The most distinctive feature of this site was a phenylalanine on a helix of the target, an MPN domain-containing protein from Deinococcus, with two tryptophans and an arginine also on the site's helices. The binder was a nanobody, a single antibody domain that reaches its target mainly through three loops, CDR1 to CDR3. Structures and outcomes alike were computed, each mutation being judged by how a structure prediction model scored the interface, and nothing was measured. Whether any of these designs binds is therefore unknown.

Target sequence (possibly one domain of the protein): MILRIPEVLWKELWSHAFRDAPRECVGLLAGNGNLVQAVYPLINVAHDPTRQYFADPQRLVRAMKVMQSEGMELLGIYHSHPNGPSVPSMTDVRNAEYDVPYLILNLRDAEVGAYLLPSKEQVDVQVA

Starting nanobody: QVQLQESGGGLVQSGGSLRLSCAASRNILNFLMLGWYRQAPGNQRELVASILDDDYTKYVDSVKGRFTISRDIAENTVYLQMNSLNPEDTAVYYCKGVELSSSGIRAYWGKGTQVTVSS

Here is the predicted structure of the unmutated complex.
Amino acid sequence: MILRIPEVLWKELWSHAFRDAPRECVGLLAGNGNLVQAVYPLINVAHDPTRQYFADPQRLVRAMKVMQSEGMELLGIYHSHPNGPSVPSMTDVRNAEYDVPYLILNLRDAEVGAYLLPSKEQVDVQVA
Amino acid sequence: QVQLQESGGGLVQSGGSLRLSCAASRNILNFLMLGWYRQAPGNQRELVASILDDDYTKYVDSVKGRFTISRDIAENTVYLQMNSLNPEDTAVYYCKGVELSSSGIRAYWGKGTQVTVSS
Repeated sequence: MILRIPEVLWKELWSHAFRDAPRECVGLLAGNGNLVQAVYPLINVAHDPTRQYFADPQRLVRAMKVMQSEGMELLGIYHSHPNGPSVPSMTDVRNAEYDVPYLILNLRDAEVGAYLLPSKEQVDVQVA
Repeated sequence: QVQLQESGGGLVQSGGSLRLSCAASRNILNFLMLGWYRQAPGNQRELVASILDDDYTKYVDSVKGRFTISRDIAENTVYLQMNSLNPEDTAVYYCKGVELSSSGIRAYWGKGTQVTVSS
């Protein structure tokens, strides 16, 4: 599986992650097929947001409705690890609810991994 | 290769001030993010302050109101002004820059400068 992200949206998701640091950021990737066409930044309302993420449910529902109204589908979910590796934690695996790639941004080392969860199958990300 | 070189560290008494400088070998406007991290013995390296390419600044709660990040485009340098220092600010301070590239994204780090705050 290959997920394609245009350069302008690639910048948008990394900018969101650095703006929120040291809190974990969270957001949605939307589009059609394997081409991302929009980024939906969400708000992390987790109890310990420097080590966890939990998307604000009202913002999540609103983003999903806008996505559907624009003829797009969910293609991925991203979140950041400000000081952790670009691999899923046990909590990430346990809490995964969507059958789409999870992108994990390692902010310290500027690395990204993308995975289907819970299997941890890797997904290729192409910046175009 | 991008090089980042810190200077301005040293020994200072509690309540004092220091100004750290980080000179870049490349135009600092090319970085998506420039920032300062610190690492005390036995701890992980942690973000202290950052400035994005749109001038958005961010600070960790423990330094808000005491530290100021800034940049001088003509001198190709990012600064950390540190006021009201206390012993808990003792650490090696690292400059970091992040660039977007055709292959994705890359981080560059300086070698670090020691800051020691005596009580």

Residues were numbered sequentially along each chain as shown, not by an antibody scheme. In the starting model, the target's Phe18 was met by the binder's Leu32 and Met33 from CDR1 and Val98 from CDR3. The target's Arg19 lay against Leu52 and Tyr56 of CDR2 and paired with the acidic Asp54. Leu100 and Ile105 of CDR3 covered Lys11 and Trp14 of the target, and Lys96, also in CDR3, reached the target loop containing Leu107 and Arg108. Each round altered the working design, meaning the best design so far.

The first round tried Lys96Tyr, in CDR3. With this mutation in place, the binder was predicted to bind the target better, and Tyr96 was carried forward. The lysine side chain had hydrogen-bonded to the backbone of the target's Leu107 and Arg108. The tyrosine kept the bond to Leu107 and added contact with Phe18, while the binder's Lys58 gained hydrogen bonds to the backbone of Arg19 and Ala21. A likely reason is that an aromatic ring suits Phe18 better than a charged, flexible chain does, while the tyrosine hydroxyl can still hydrogen-bond.

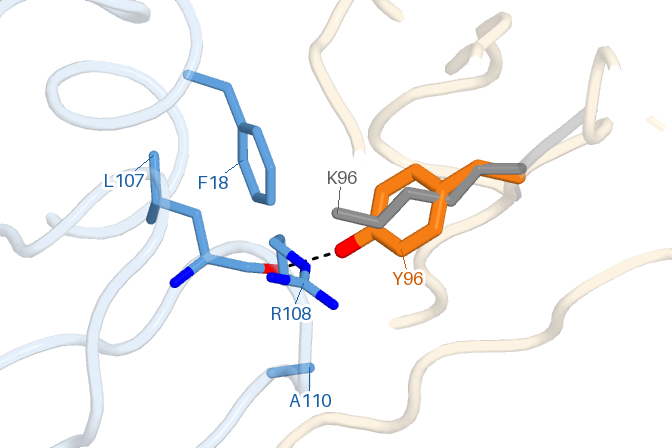
Close-up of Lys96Tyr, with the old side chain in gray, the new one in orange and the target's residues, including Phe18, Leu107 and Arg108, in blue. Dashes in these pictures mark polar contacts in a single prediction; the text counts only contacts that most of the models share.

The second round tried Leu52Arg, in CDR2. Scoring against the target placed it far below the working design in predicted binding, so Leu52 stayed. The leucine had made only light contact with the target's Ser15, Phe18 and Arg19. The model could not place the new arginine with confidence, so its contacts are unknown. Putting a positive charge near the target's own Arg19 probably invited repulsion.

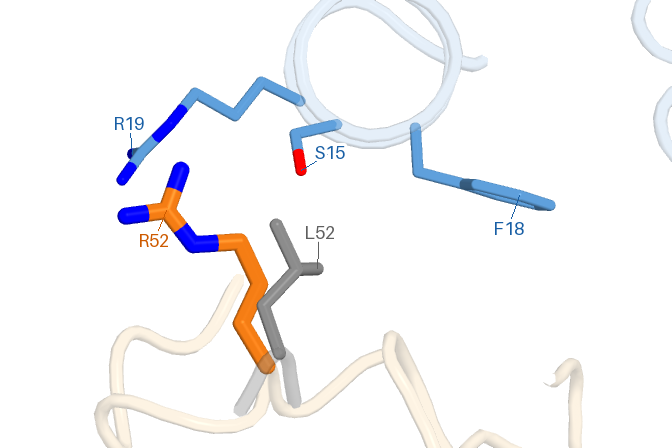
Close-up of Leu52Arg, laid onto the earlier design's pose, with the target's Ser15, Phe18 and Arg19.

The third round returned to position 96 with Tyr96Trp. Per the model, the mutation probably did not alter affinity for the target, and Tyr96 was kept. Tryptophan still lay against Phe18, but its side chain hydrogen-bonded to the backbone of Arg108 instead of Leu107. Nearby, Val98 picked up Ala110 and Ala107 picked up Asp109, while Lys58 lost its contact with Ala21. Both side chains offer an aromatic ring and a hydrogen-bonding group, which may be why they came out even.

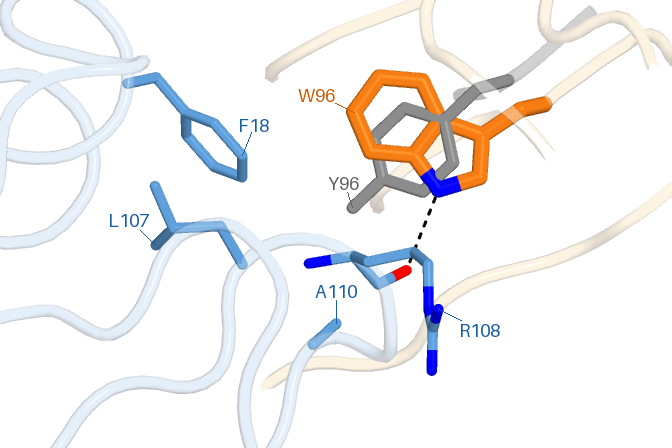
Close-up of Tyr96Trp, with the target's Phe18, Leu107, Arg108 and Ala110.

The fourth round combined Met33Ala, in CDR1, with Leu100Phe, in CDR3. With both in place, the binder was predicted to bind the target better, and the pair was carried forward. Ala33 still touched Phe18 despite its smaller side chain, and Phe100 covered Lys11 and Trp14 as the leucine had. The clearer changes lay elsewhere. Tyr37 gained a hydrogen bond to the backbone of the target's Pro82, and Leu47 gained contact with Pro22 and a bond from its own backbone to Asn83. In exchange, the salt bridge between the binder's Asp53 and Lys11 disappeared, as did Leu32's contact with Lys11 and Lys58's hydrogen bond to Arg19. The round could not show which mutation mattered.

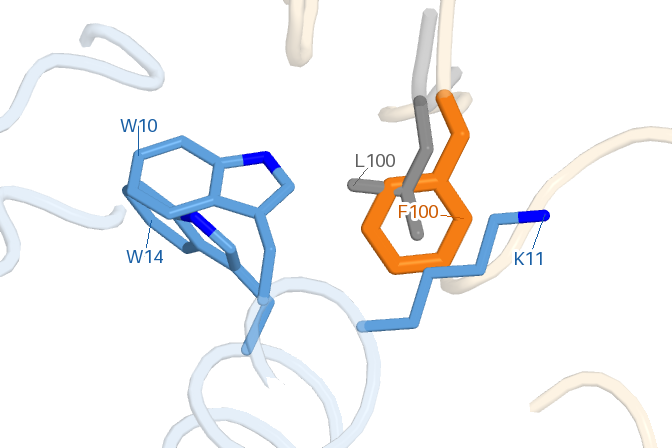
Close-up of Leu100Phe, with the target's Trp10, Lys11 and Trp14.

The fifth round tried Phe100His. Scoring against the target placed it below the working design in predicted binding, and Phe100 was retained. The histidine still touched Lys11 but exchanged Trp14 for Glu7. Its ring is smaller and more polar than phenylalanine's, so it probably gave up hydrophobic contact that the tryptophan had supplied.

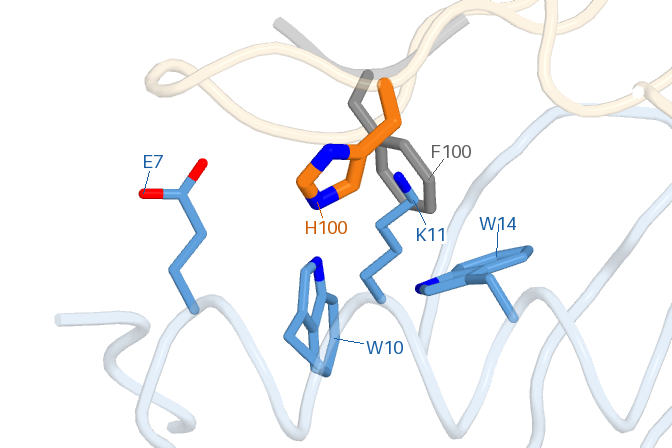
Close-up of Phe100His, with the target's Glu7, Trp10, Lys11 and Trp14.

The sixth round tried Leu52Phe. Per the model, this mutation probably lowered affinity for the target, and by a large margin, so Leu52 stayed again. The new ring touched Phe18 and Arg19, just as the leucine had. Lys58 even gained hydrogen bonds to the backbone of Arg19 and Ala21, and Ala107 reached Asp109. Against that, Leu32 lost Trp14, Ala33 lost Phe18, and Tyr37 lost its bond to Pro82. The added bulk may have disturbed these neighbors, though the contacts only partly account for so large a drop.

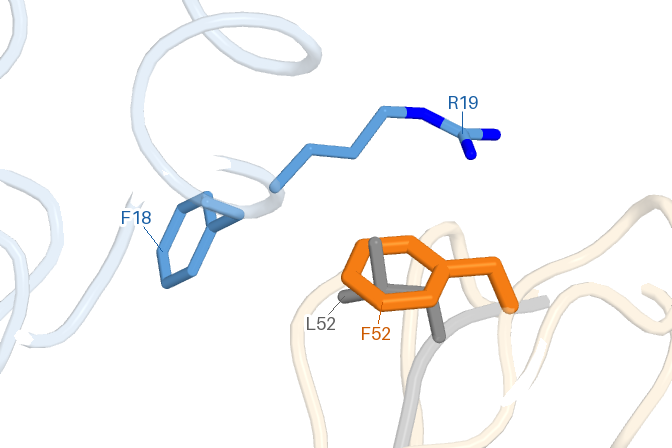
Close-up of Leu52Phe, with the target's Phe18 and Arg19.

The seventh round tried Tyr56Asp, also in CDR2. With this mutation in place, the binder was predicted to bind the target better, and Asp56 joined the working design. The tyrosine had rested against Arg19, and the aspartate formed a salt bridge with it instead. Lys58 shifted from Ala21 and Pro22 to Arg19, where it also hydrogen-bonded to the backbone, and Val60 gained contact with Pro22. The simplest inference is that a negative charge suits the positively charged Arg19.

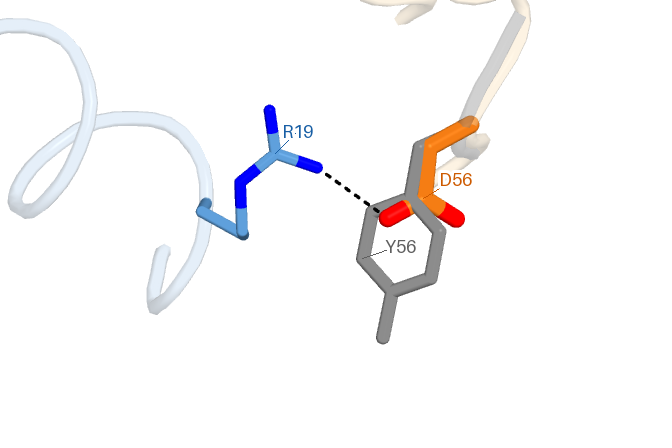
Close-up of Tyr56Asp, with the target's Arg19.

The eighth round combined Tyr96Phe with Arg106Pro, both in CDR3. Scoring against the target placed the pair far below the working design in predicted binding, and neither was kept. Phe96 still met Phe18 but lost the contact with Arg108 and, lacking a hydroxyl, the hydrogen bond to the backbone of Leu107. Arg106 had only grazed Ala110, and Pro106 made no lasting contact. Phe100 lost Trp14 but gained Glu7, and Ile105 gained Trp10. The lost hydrogen bond may have contributed, but so may the rigid proline, and the two effects were not separated.

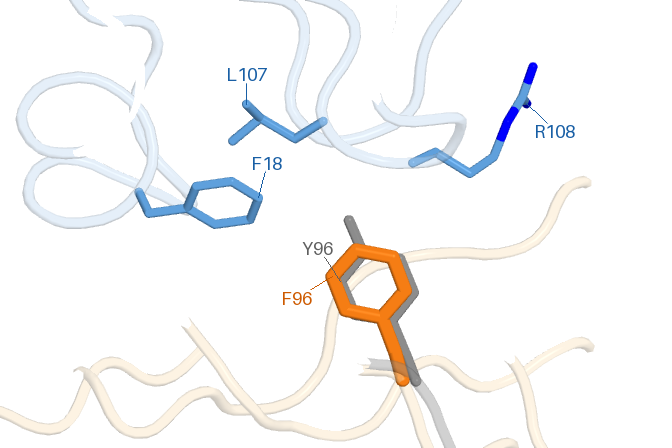
Close-up of Tyr96Phe, with the target's Phe18, Leu107 and Arg108.

The ninth round tried Arg106Phe alone. Per the model, it probably did not alter affinity for the target, and Arg106 was kept. Arginine and phenylalanine alike made only slight contact with Ala110, so the position probably sat too far out at the edge for this exchange to matter.

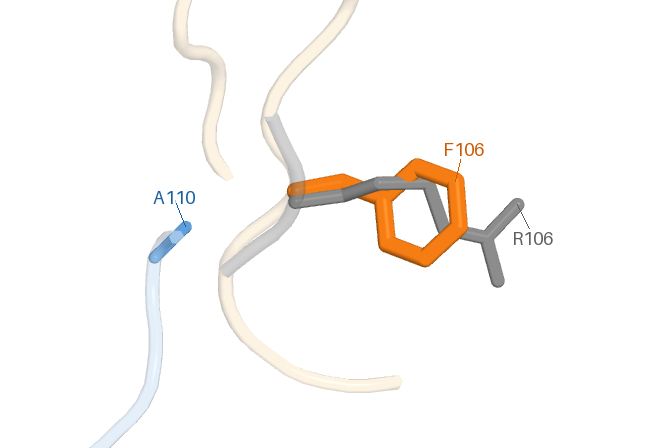
Close-up of Arg106Phe, with the target's Ala110.

The tenth round tried Lys58Asn, in CDR2. With this mutation in place, the binder was predicted to bind the target about equally well, and Lys58 was kept. The lysine had lain against Arg19 and hydrogen-bonded to its backbone. The asparagine side chain bonded to the backbone of Phe18, Arg19 and Ala21 and touched Ala21, while Val60 lost Pro22. The contacts do not show why the extra hydrogen bonds brought no predicted gain.

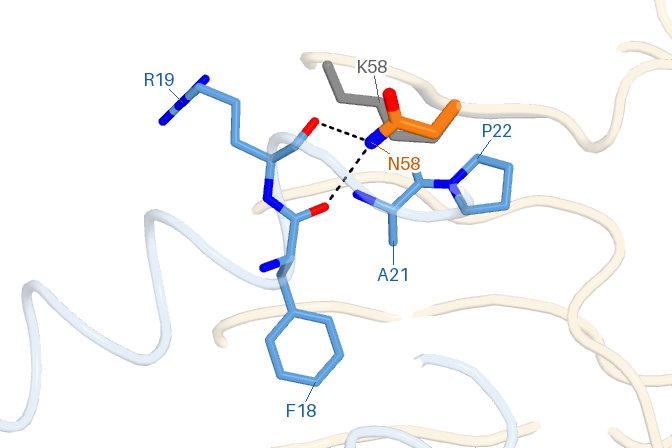
Close-up of Lys58Asn, with the target's Phe18, Arg19, Ala21 and Pro22.

The eleventh round tried Phe100Gln. Scoring against the target placed it below the working design in predicted binding, and Phe100 remained. By this stage the phenylalanine was touching Trp10, Lys11 and Trp14, whereas the glutamine kept only Lys11. A polar, uncharged chain was probably a poor substitute for a hydrophobic one beside two tryptophans.

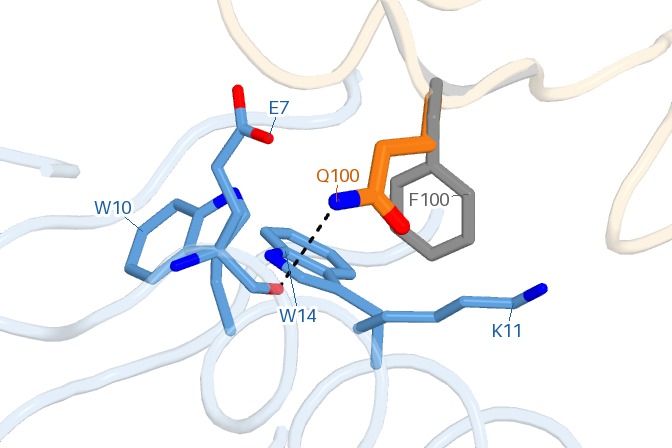
Close-up of Phe100Gln, with the target's Glu7, Trp10, Lys11 and Trp14.

The twelfth round tried Ile105Asn, in CDR3. Per the model, the mutation probably lowered affinity for the target, and Ile105 was retained. The isoleucine had sat firmly against Trp14 and Ala110, while the asparagine made only faint contact with them and with Trp10. Leu32 lost Ser15, Tyr96 lost Phe18 and Phe100 lost Trp14. New contacts from Val98, Ser102 and Ala107 did not make up for this in the prediction. Asparagine's polarity probably suited this hydrophobic patch poorly.

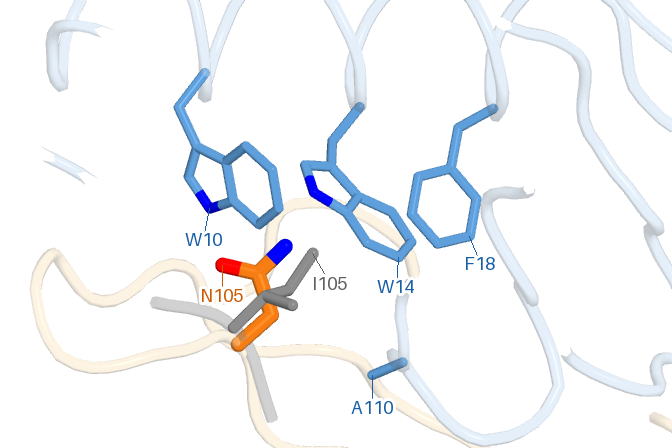
Close-up of Ile105Asn, with the target's Trp10, Trp14, Phe18 and Ala110.

The thirteenth round tried Phe100Leu. With this mutation in place, the binder was predicted to bind the target about equally well, and Phe100 was kept. The leucine held Lys11 and Trp14 and gave up only Trp10. Hydrophobic character at this position probably counted for more than an aromatic ring.

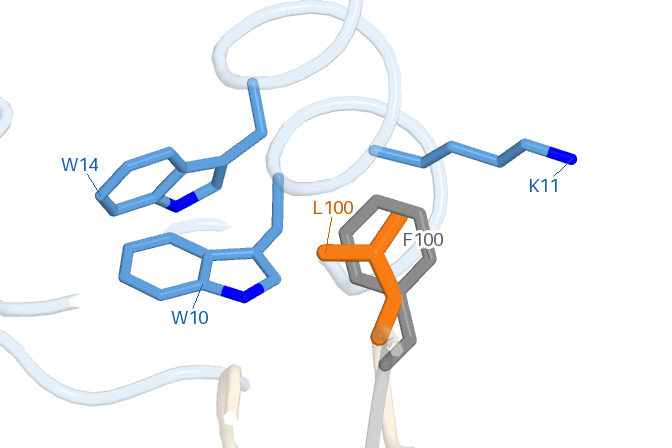
Close-up of Phe100Leu, with the target's Trp10, Lys11 and Trp14.

The fourteenth round tried Leu52Asn. Scoring against the target placed it below the working design in predicted binding, and Leu52 was kept. The asparagine made no steady contact with the target, where the leucine had touched Phe18 and Arg19. The salt bridges from Asp54 and Asp56 to Arg19 also vanished, along with Lys58's contact there. A short polar side chain probably could not replace leucine's hydrophobic contact.

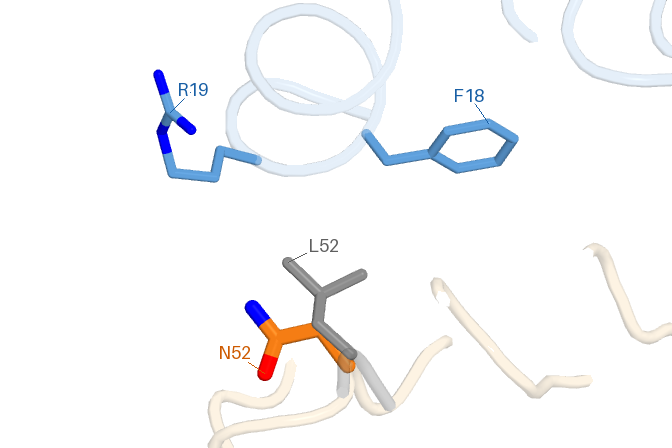
Close-up of Leu52Asn, with the target's Phe18 and Arg19.

The fifteenth round combined Leu52Trp with Ile105Tyr. Per the model, the pair probably lowered affinity for the target, and by a large margin, so neither was adopted. Leucine had met Phe18 and Arg19, and isoleucine had met Trp14 and Ala110, but neither replacement could be placed with confidence. The contacts therefore cannot explain the result or divide the blame, although both new side chains were considerably bulkier.

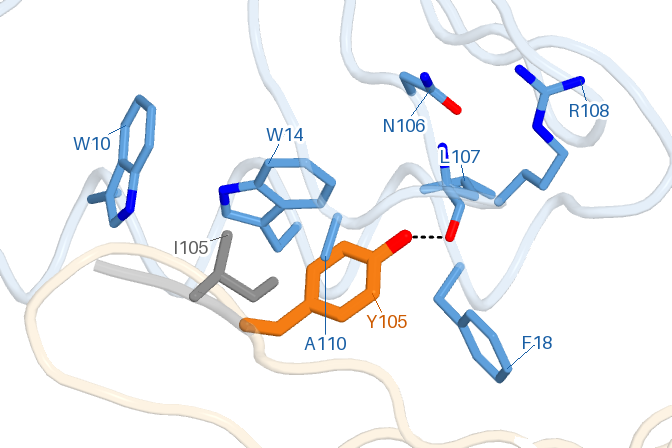
Close-up of Ile105Tyr, with target residues including Trp10, Trp14, Phe18, Arg108 and Ala110.

The best design overall was the one reached in the seventh round, carrying Met33Ala, Tyr56Asp, Lys96Tyr and Leu100Phe. It was predicted to bind far better than the starting nanobody, with a confidently modelled interface.

Final nanobody: QVQLQESGGGLVQSGGSLRLSCAASRNILNFLALGWYRQAPGNQRELVASILDDDDTKYVDSVKGRFTISRDIAENTVYLQMNSLNPEDTAVYYCYGVEFSSSGIRAYWGKGTQVTVSS

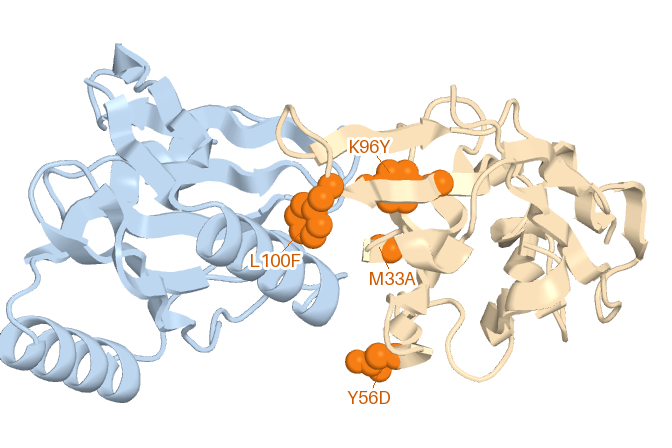
The whole final complex, with the target in pale blue, the binder in pale orange and the side chains that differ from the start as orange spheres.

Taken together, the predictions favored a binder that set hydrophobic side chains against the target's Phe18, Trp10 and Trp14 and negative charge against its Arg19. Position 52 favored leucine: arginine, phenylalanine and asparagine all fared worse there, as did tryptophan when paired with Ile105Tyr. Position 100 favored a hydrophobic side chain, with phenylalanine and leucine level and histidine and glutamine worse. Position 105 favored isoleucine over asparagine, while tyrosine was tested only in a pair. At position 96, tyrosine and tryptophan were level and tyrosine surpassed lysine, which favors an aromatic ring that can also hydrogen-bond, although phenylalanine was tried only alongside a proline. Aspartate at 56, near Asp54, was the favored partner for Arg19. Positions 58 and 106 tolerated the single changes tried. The value of alanine at 33 remained unresolved, because it arrived together with Leu100Phe. The predictions advised against polar replacements at 100 and 105, and against positive charge or added bulk at 52.